# Side-chain changes in a minibinder against a plant glutathione S-transferase

This site on a glutathione S-transferase from flowering plants (Mesangiospermae) poses a mixed chemical problem. A binder must cover helices rich in aliphatic and aromatic side chains while accommodating the arginines, lysines and glutamates among them. The starting design is a 67-residue minibinder that meets the site with two helices. All structures and binding outcomes here are computed, not measured.

Target sequence: MGDDEEVKVFGMWASPYGRRVELALKLKGIPYEYIEEDLSNKSALLIKHNPVHQKIPVLVHNGKSIPESLVILEYIDETWRNNPILLSQDPYDRAMARFWAKFIDEKILSTTRKVSFTTGKEQEHAIEEVTEQLKLLENEVKGKA

Starting binder sequence: MSGSSFYRLILLLLLAALQDVTSPDSNLSPEQKAKFKALGMRIMKSIEEAMESFERRRRRRRRRRRQ

Predicted starting complex, target first:
Amino acid sequence: MGDDEEVKVFGMWASPYGRRVELALKLKGIPYEYIEEDLSNKSALLIKHNPVHQKIPVLVHNGKSIPESLVILEYIDETWRNNPILLSQDPYDRAMARFWAKFIDEKILSTTRKVSFTTGKEQEHAIEEVTEQLKLLENEVKGKA
Amino acid sequence: MSGSSFYRLILLLLLAALQDVTSPDSNLSPEQKAKFKALGMRIMKSIEEAMESFERRRRRRRRRRRQ
């Protein structure tokens, strides 16, 4: 019965955006098939499932394609409601969660890639920058406790 | 205010983001990786503590209503 449900994730092994989708499915206990893409030679199947941006990740749920990692996370949370939730139903809590998710996407992810894959002074500046960004997040978490 | 779901999303996003820094392919030294692991663990522990505090407050409110 439950084994009939189709859940596929198109991703790439080094992508934090695909990684977050897999973590969400694992947190919810949802089995899925992972499909690795070569971003230098994207498959016809990826382009079929995300013709607008032609990017990973893409979630395919019972043949329906959902692109964009944060959009996918909300879809997962709304589809499998009986598992631990990711987003509160309270409008203010949802807004603040989305604000900090956007901060992670726009600041932390770009800076952690510089930390990981540059050297010298560029890397040193990125280390300082991401450390401050993480402290801002830590202060937010502590202030809510 | 529901704090626990807010923290679950942030924890998940943070874990996904920090895997690049700690991976074998990262240009960081082992010492630098350890420092980022420690910072990430500290933030995750703060998240877990906030989640526990929220659940304690919920349980106290439910007990009062049943009395």

Each trial modifies the incumbent, the best design so far, and every change names a binder residue.

## Trial 1: Ser46Thr

Ser46Thr leaves predicted affinity about the same and is not kept. In the binder's second helix, serine only grazes target Glu138, Val141 and Lys142. Threonine, with its extra methyl group, rests against Lys142 to no evident benefit.

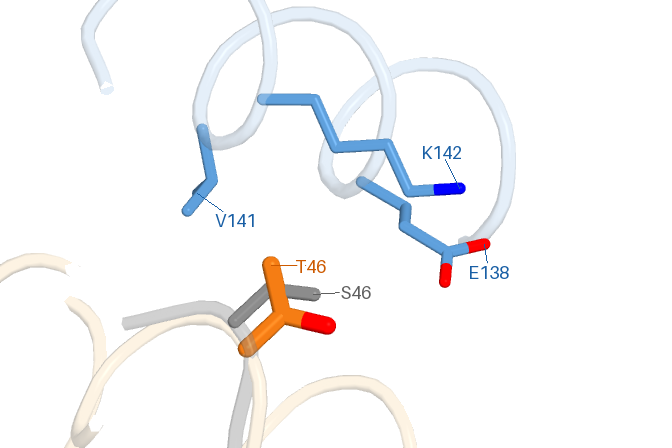
Ser46Thr, with the old side chain in gray, the new one in orange, and target Glu138, Val141 and Lys142 in blue. Throughout, dashed lines are the polar contacts of just the one model drawn; the text goes by what most predictions agree on, which may be fewer bonds.

## Trial 2: Ala16Gln, Gln19Trp and Gln32Leu

With Ala16Gln, Gln19Trp and Gln32Leu, the design is predicted to bind worse, and the incumbent stays. Binder Ala16 and Gln19 both hydrogen-bond to target Arg19, the alanine through its backbone, while binder Gln32 hardly reaches target Ile127. The variant cannot be placed reliably, so crowding near Arg19 is only a possible explanation.

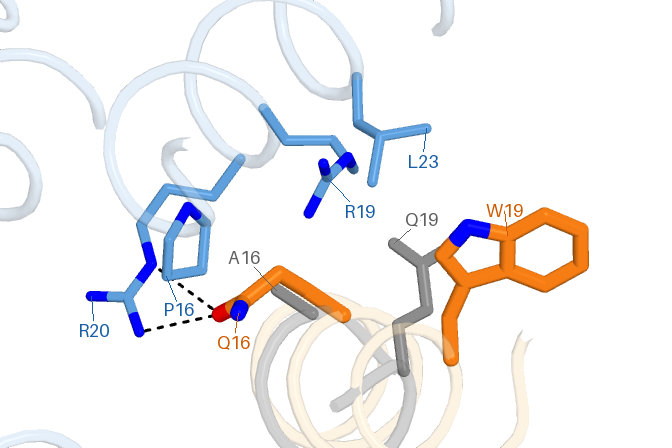
Ala16Gln and Gln19Trp beside target Pro16, Arg19, Arg20 and Leu23.

## Trial 3: Ser2His

Ser2His increases predicted affinity and is carried forward. In the binder's N-terminal loop, serine makes a backbone hydrogen bond to target Asp93, whereas histidine hydrogen-bonds to target Glu140. Its longer side chain can donate to a carboxylate, which may outweigh the loss of contact between binder Phe6 and Tyr7 and target Lys144.

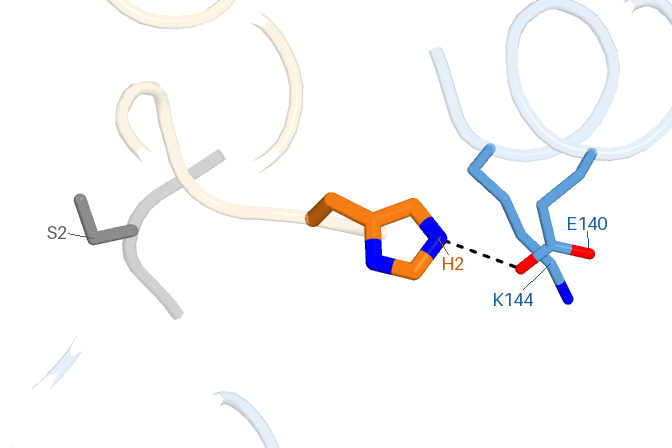
Ser2His near target Glu140 and Lys144, with the old binder laid onto the new pose.

## Trial 4: Ile10Tyr, Gln19Lys and Ile43Trp

Predicted affinity decreases sharply with Ile10Tyr, Gln19Lys and Ile43Trp, which are discarded. In the incumbent, Ile10 nestles among target Trp100, Ile104 and Leu137, and Ile43 meets target Leu134 and Glu138. No dependable structure emerges for the variant. The aromatic rings may overfill these spaces, and lysine may repel target Arg19, formerly the glutamine's hydrogen-bond partner.

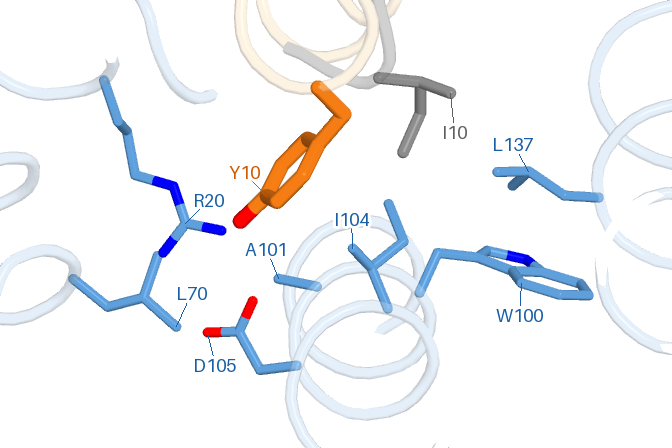
Ile10Tyr among target residues including Trp100, Ala101, Ile104 and Leu137.

## Trial 5: His2Asn

The His2Asn variant is predicted to bind worse, so histidine remains. Asparagine gives up the hydrogen bond to target Glu140 and lies against target Asp93, bonding through the backbone as serine did. Both shorter residues fare worse than histidine, suggesting that reaching Glu140 is the more useful arrangement.

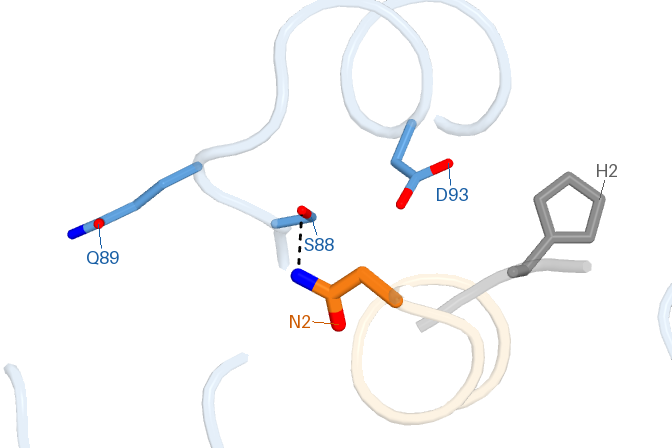
His2Asn near target Ser88, Gln89 and Asp93, with the old binder superposed on the new pose.

## Trial 6: Arg8Phe

Arg8Phe decreases predicted affinity and is dropped. From the binder's first helix, arginine runs along target Leu27, Pro84 and Leu86 and hydrogen-bonds to the backbone of target Ile85. Phenylalanine retains only Pro84, probably because a rigid ring offers neither arginine's flexible reach nor its donor groups. Binder Asp20 also loses its salt bridges to target Arg19 and Arg113.

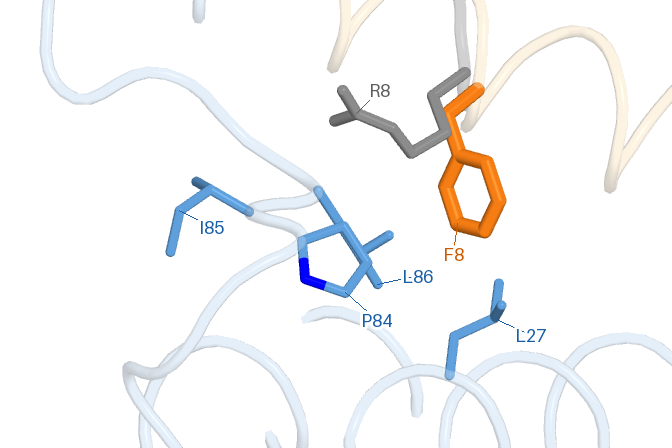
Arg8Phe with target Leu27, Pro84, Ile85 and Leu86.

## Trial 7: Met1Gln

Predicted affinity is essentially unchanged by Met1Gln, and the incumbent stands. Methionine brushes target Ala145, and glutamine is just as loosely associated with target Lys144. This terminal position appears to contribute little.

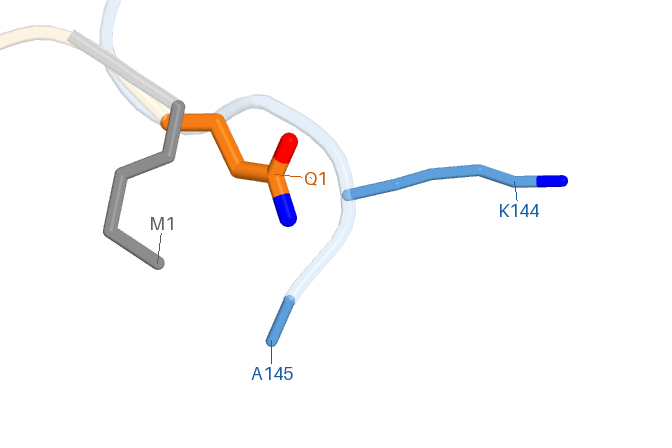
Met1Gln near target Lys144 and Ala145.

## Trial 8: Leu12Ile

With Leu12Ile, the design is predicted to bind better and becomes the incumbent. Isoleucine preserves this first-helix position's contacts with target Arg20, Leu23 and Ala24 and adds target Leu86. The two side chains are isomers, so the gain likely reflects shape, with branching nearer the backbone suiting this pocket.

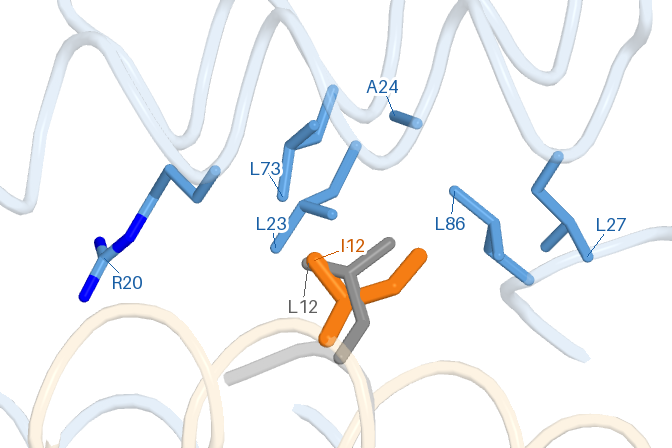
Leu12Ile among target residues including Arg20, Leu23, Ala24 and Leu86.

## Trial 9: Phe6Asn and Asp20Glu

Together, Phe6Asn and Asp20Glu decrease predicted affinity, and neither is retained. Binder Phe6 covers target Ala97 and Trp100, whereas asparagine touches target Asp93 instead. At binder position 20, glutamate trades the salt bridge with target Arg19 for a hydrogen bond to target Thr112 and contact with Phe117. Losing aromatic cover is a plausible cost, but the two effects cannot be separated.

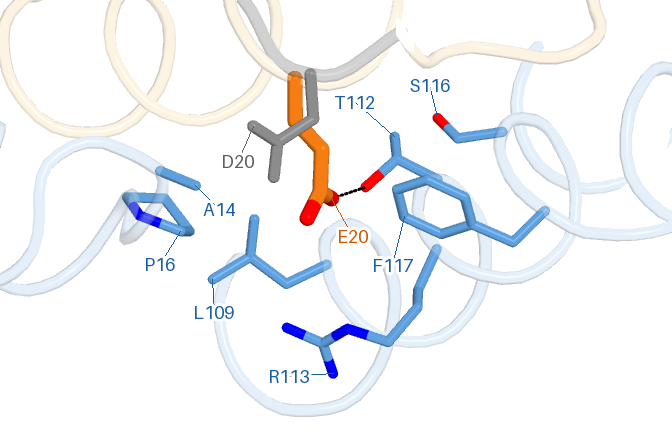
Asp20Glu with target residues including Thr112, Arg113 and Phe117.

## Trial 10: Ala16Pro, Gln19Glu and Asn27Leu

Predicted affinity increases with Ala16Pro, Gln19Glu and Asn27Leu, and all three are carried forward. Proline loses alanine's backbone hydrogen bond to target Arg19 but stays against target Pro16, Arg19 and Arg20 and adds Leu23. Glutamate replaces glutamine's hydrogen bond to Arg19 with a salt bridge.

In the loop between the binder's helices, leucine keeps the backbone-to-backbone hydrogen bond with target Ser116. It forgoes asparagine's side-chain hydrogen bonds and spreads across target Ser116, Phe117, Thr118 and Thr119. Charge pairing and broader nonpolar contact may both help, though no single change can be credited.

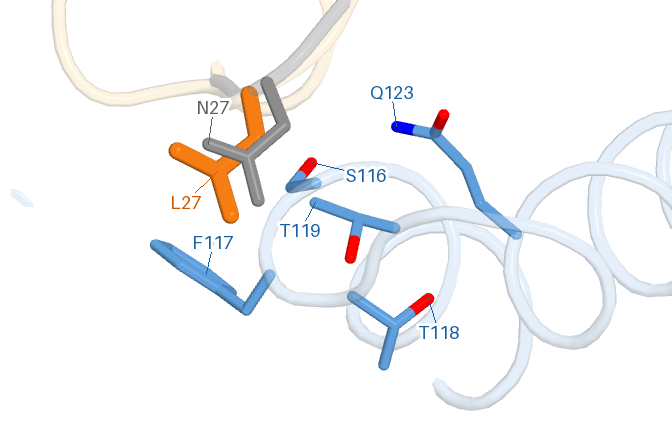
Asn27Leu beside target Ser116, Phe117, Thr118, Thr119 and Gln123.

## Trial 11: Met1Pro, Glu19Arg and Val21Phe

The combination of Met1Pro, Glu19Arg and Val21Phe is predicted to bind about as well as the incumbent and is not adopted. Binder position 1 has no lasting contact in either form. The new arginine replaces the salt bridge to target Arg19 with a nearby positive charge. Phenylalanine keeps valine's contact with target Thr112 and extends to Val115, Val130 and Leu134, so added burial may offset the repulsion.

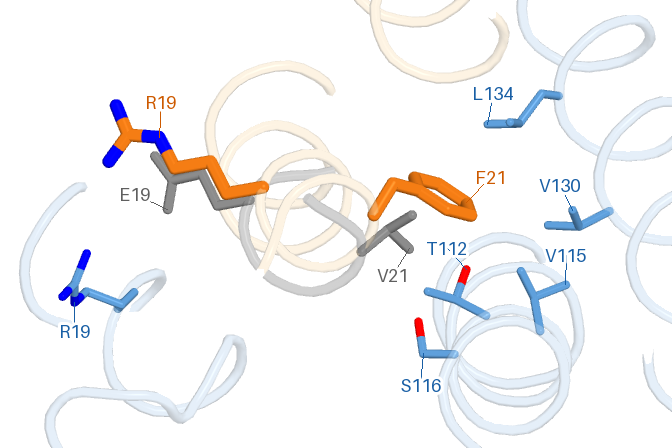
Val21Phe and Glu19Arg with target residues including Arg19, Thr112, Val115, Val130 and Leu134.

## Trial 12: Ser5Ala

Ser5Ala makes little difference to predicted affinity, so serine stays. Both residues lie against Ile85 and Leu86 in a target loop, and alanine also meets Leu87. The hydroxyl group seems dispensable.

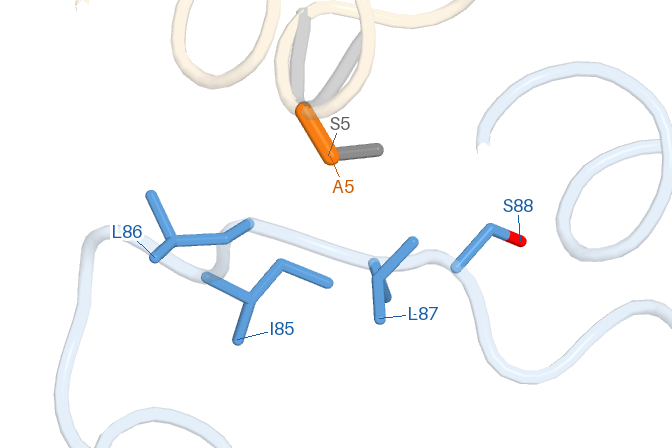
Ser5Ala beside target Ile85, Leu86, Leu87 and Ser88.

## Trial 13: Ile10Met and Ile43Val

The design carrying Ile10Met and Ile43Val is predicted to bind better and replaces the incumbent. Methionine contacts target Trp100 and Ile104, where isoleucine contacted Ile104 and Leu137. The smaller valine keeps target Glu138 but releases Leu134. Meanwhile, binder Leu14 gains target Ile108, and binder Leu18 gains target Leu134. A flexible chain and reduced bulk may together let the helices settle more closely, but neither change is tested alone.

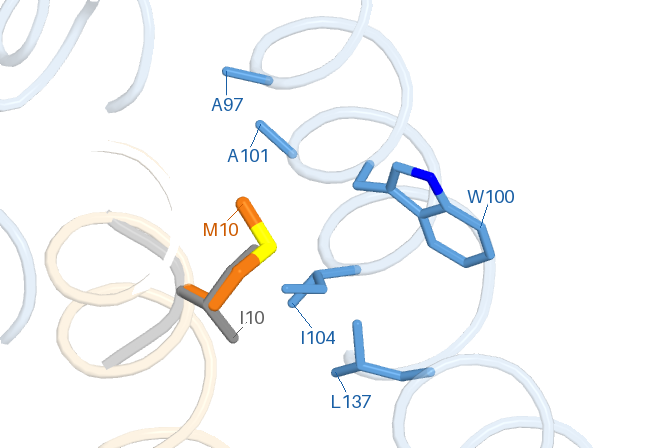
Ile10Met among target Ala97, Trp100, Ala101, Ile104 and Leu137.

## Trial 14: Asp20Met

Predicted affinity holds roughly steady with Asp20Met, which is not kept. Aspartate's salt bridge to target Arg113 gives way to methionine contacts with target Pro16, Thr112, Arg113 and Phe117. Nonpolar contact apparently compensates for the lost charge pair.

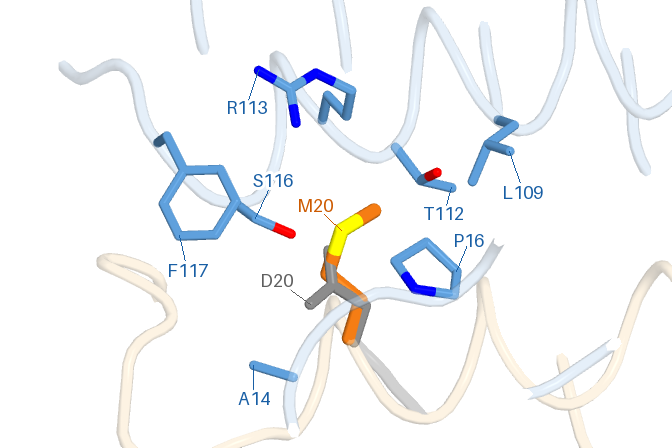
Asp20Met with target residues including Pro16, Thr112, Arg113 and Phe117.

## Trial 15: Ala17Ile

Ala17Ile has no clear effect on predicted affinity, and alanine remains. Isoleucine turns glancing approaches to target Leu109 and Thr112 into firm contacts, but binder Leu18 loses target Leu134. The local gain may be cancelled by that neighboring loss.

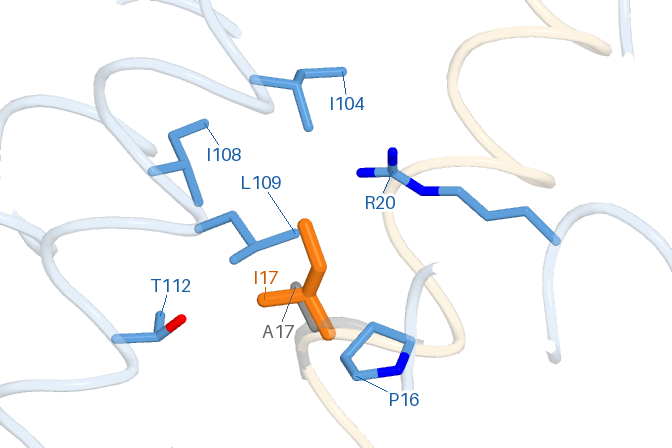
Ala17Ile among target residues including Pro16, Leu109 and Thr112.

## Trial 16: Ser5Ala, Leu15Gln and Ser46Thr

With Ser5Ala, Leu15Gln and Ser46Thr, predicted affinity is about level, and the incumbent is retained. Alanine keeps the contacts with target Ile85, Leu86 and Leu87, and glutamine engages target Leu23 more fully than leucine does. Threonine preserves serine's hydrogen bond to target Glu138 and adds Lys142, while binder Asp20 loses its salt bridge to target Arg113. The result agrees with the neutral single changes at positions 5 and 46.

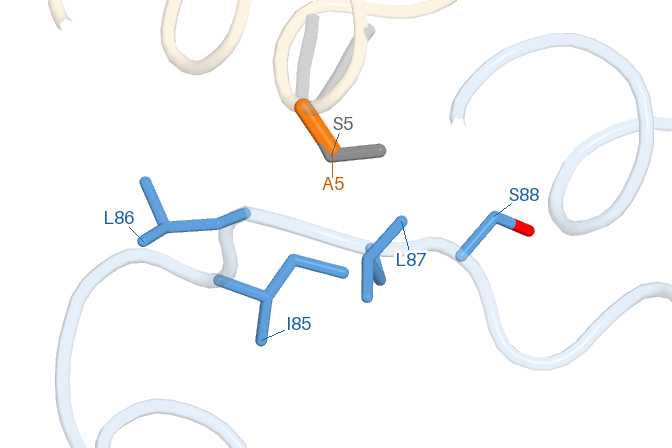
Ser5Ala with target Ile85, Leu86, Leu87 and Ser88.

## The final design

The best design is the incumbent from trial 13, which is predicted to bind far better than the start and has a confidently modelled interface. It carries Ser2His, Ile10Met, Leu12Ile, Ala16Pro, Gln19Glu, Asn27Leu and Ile43Val.

Final binder sequence: MHGSSFYRLMLILLLPALEDVTSPDSLLSPEQKAKFKALGMRVMKSIEEAMESFERRRRRRRRRRRQ

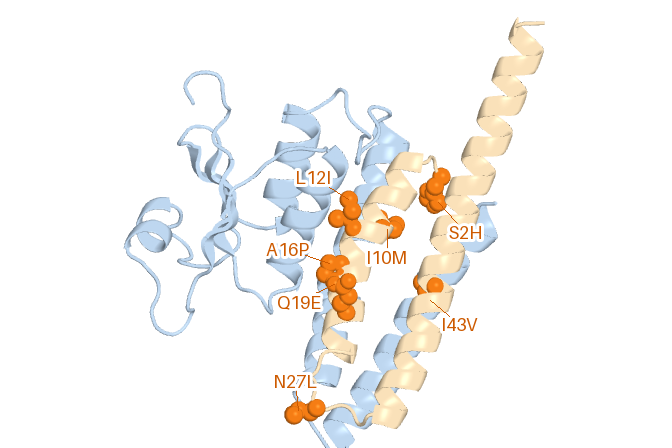
The whole final complex, with the target in pale blue, the binder in pale orange and side chains that differ from the start as orange spheres.

## What this target wants from a binder

The predictions favor a closely fitted nonpolar face on the first helix. Binder Phe6 and Met10 cover target Trp100, binder Ile12 reaches from target Leu23 to Leu86, and binder Leu13, Leu14 and Leu18 continue the surface. From the second helix, the unvaried Phe36, Leu39 and Ile47 cover the stretch from target Val130 to Val141. Binder Pro16, Leu27 and Val43 are favored, like Met10, only as parts of combined changes.

At the edges, the predictions favor hydrogen-bond donors with sufficient reach: binder His2 for target Glu140 and binder Arg8 for the backbone of target Ile85. Glutamate at binder position 19 plausibly suits target Arg19, although that salt bridge does not persist in the final model. Binder positions 1, 5, 17 and 46 tolerate the changes tried, and position 20 accepts aspartate or methionine, so extra contact alone does not ensure higher predicted affinity.

The predictions disfavor a short polar residue at binder position 2 and phenylalanine at 8. Combined changes also suggest, less certainly, avoiding a small polar residue at 6, large aromatics at 10 and 43, and glutamine at 16 paired with tryptophan at 19.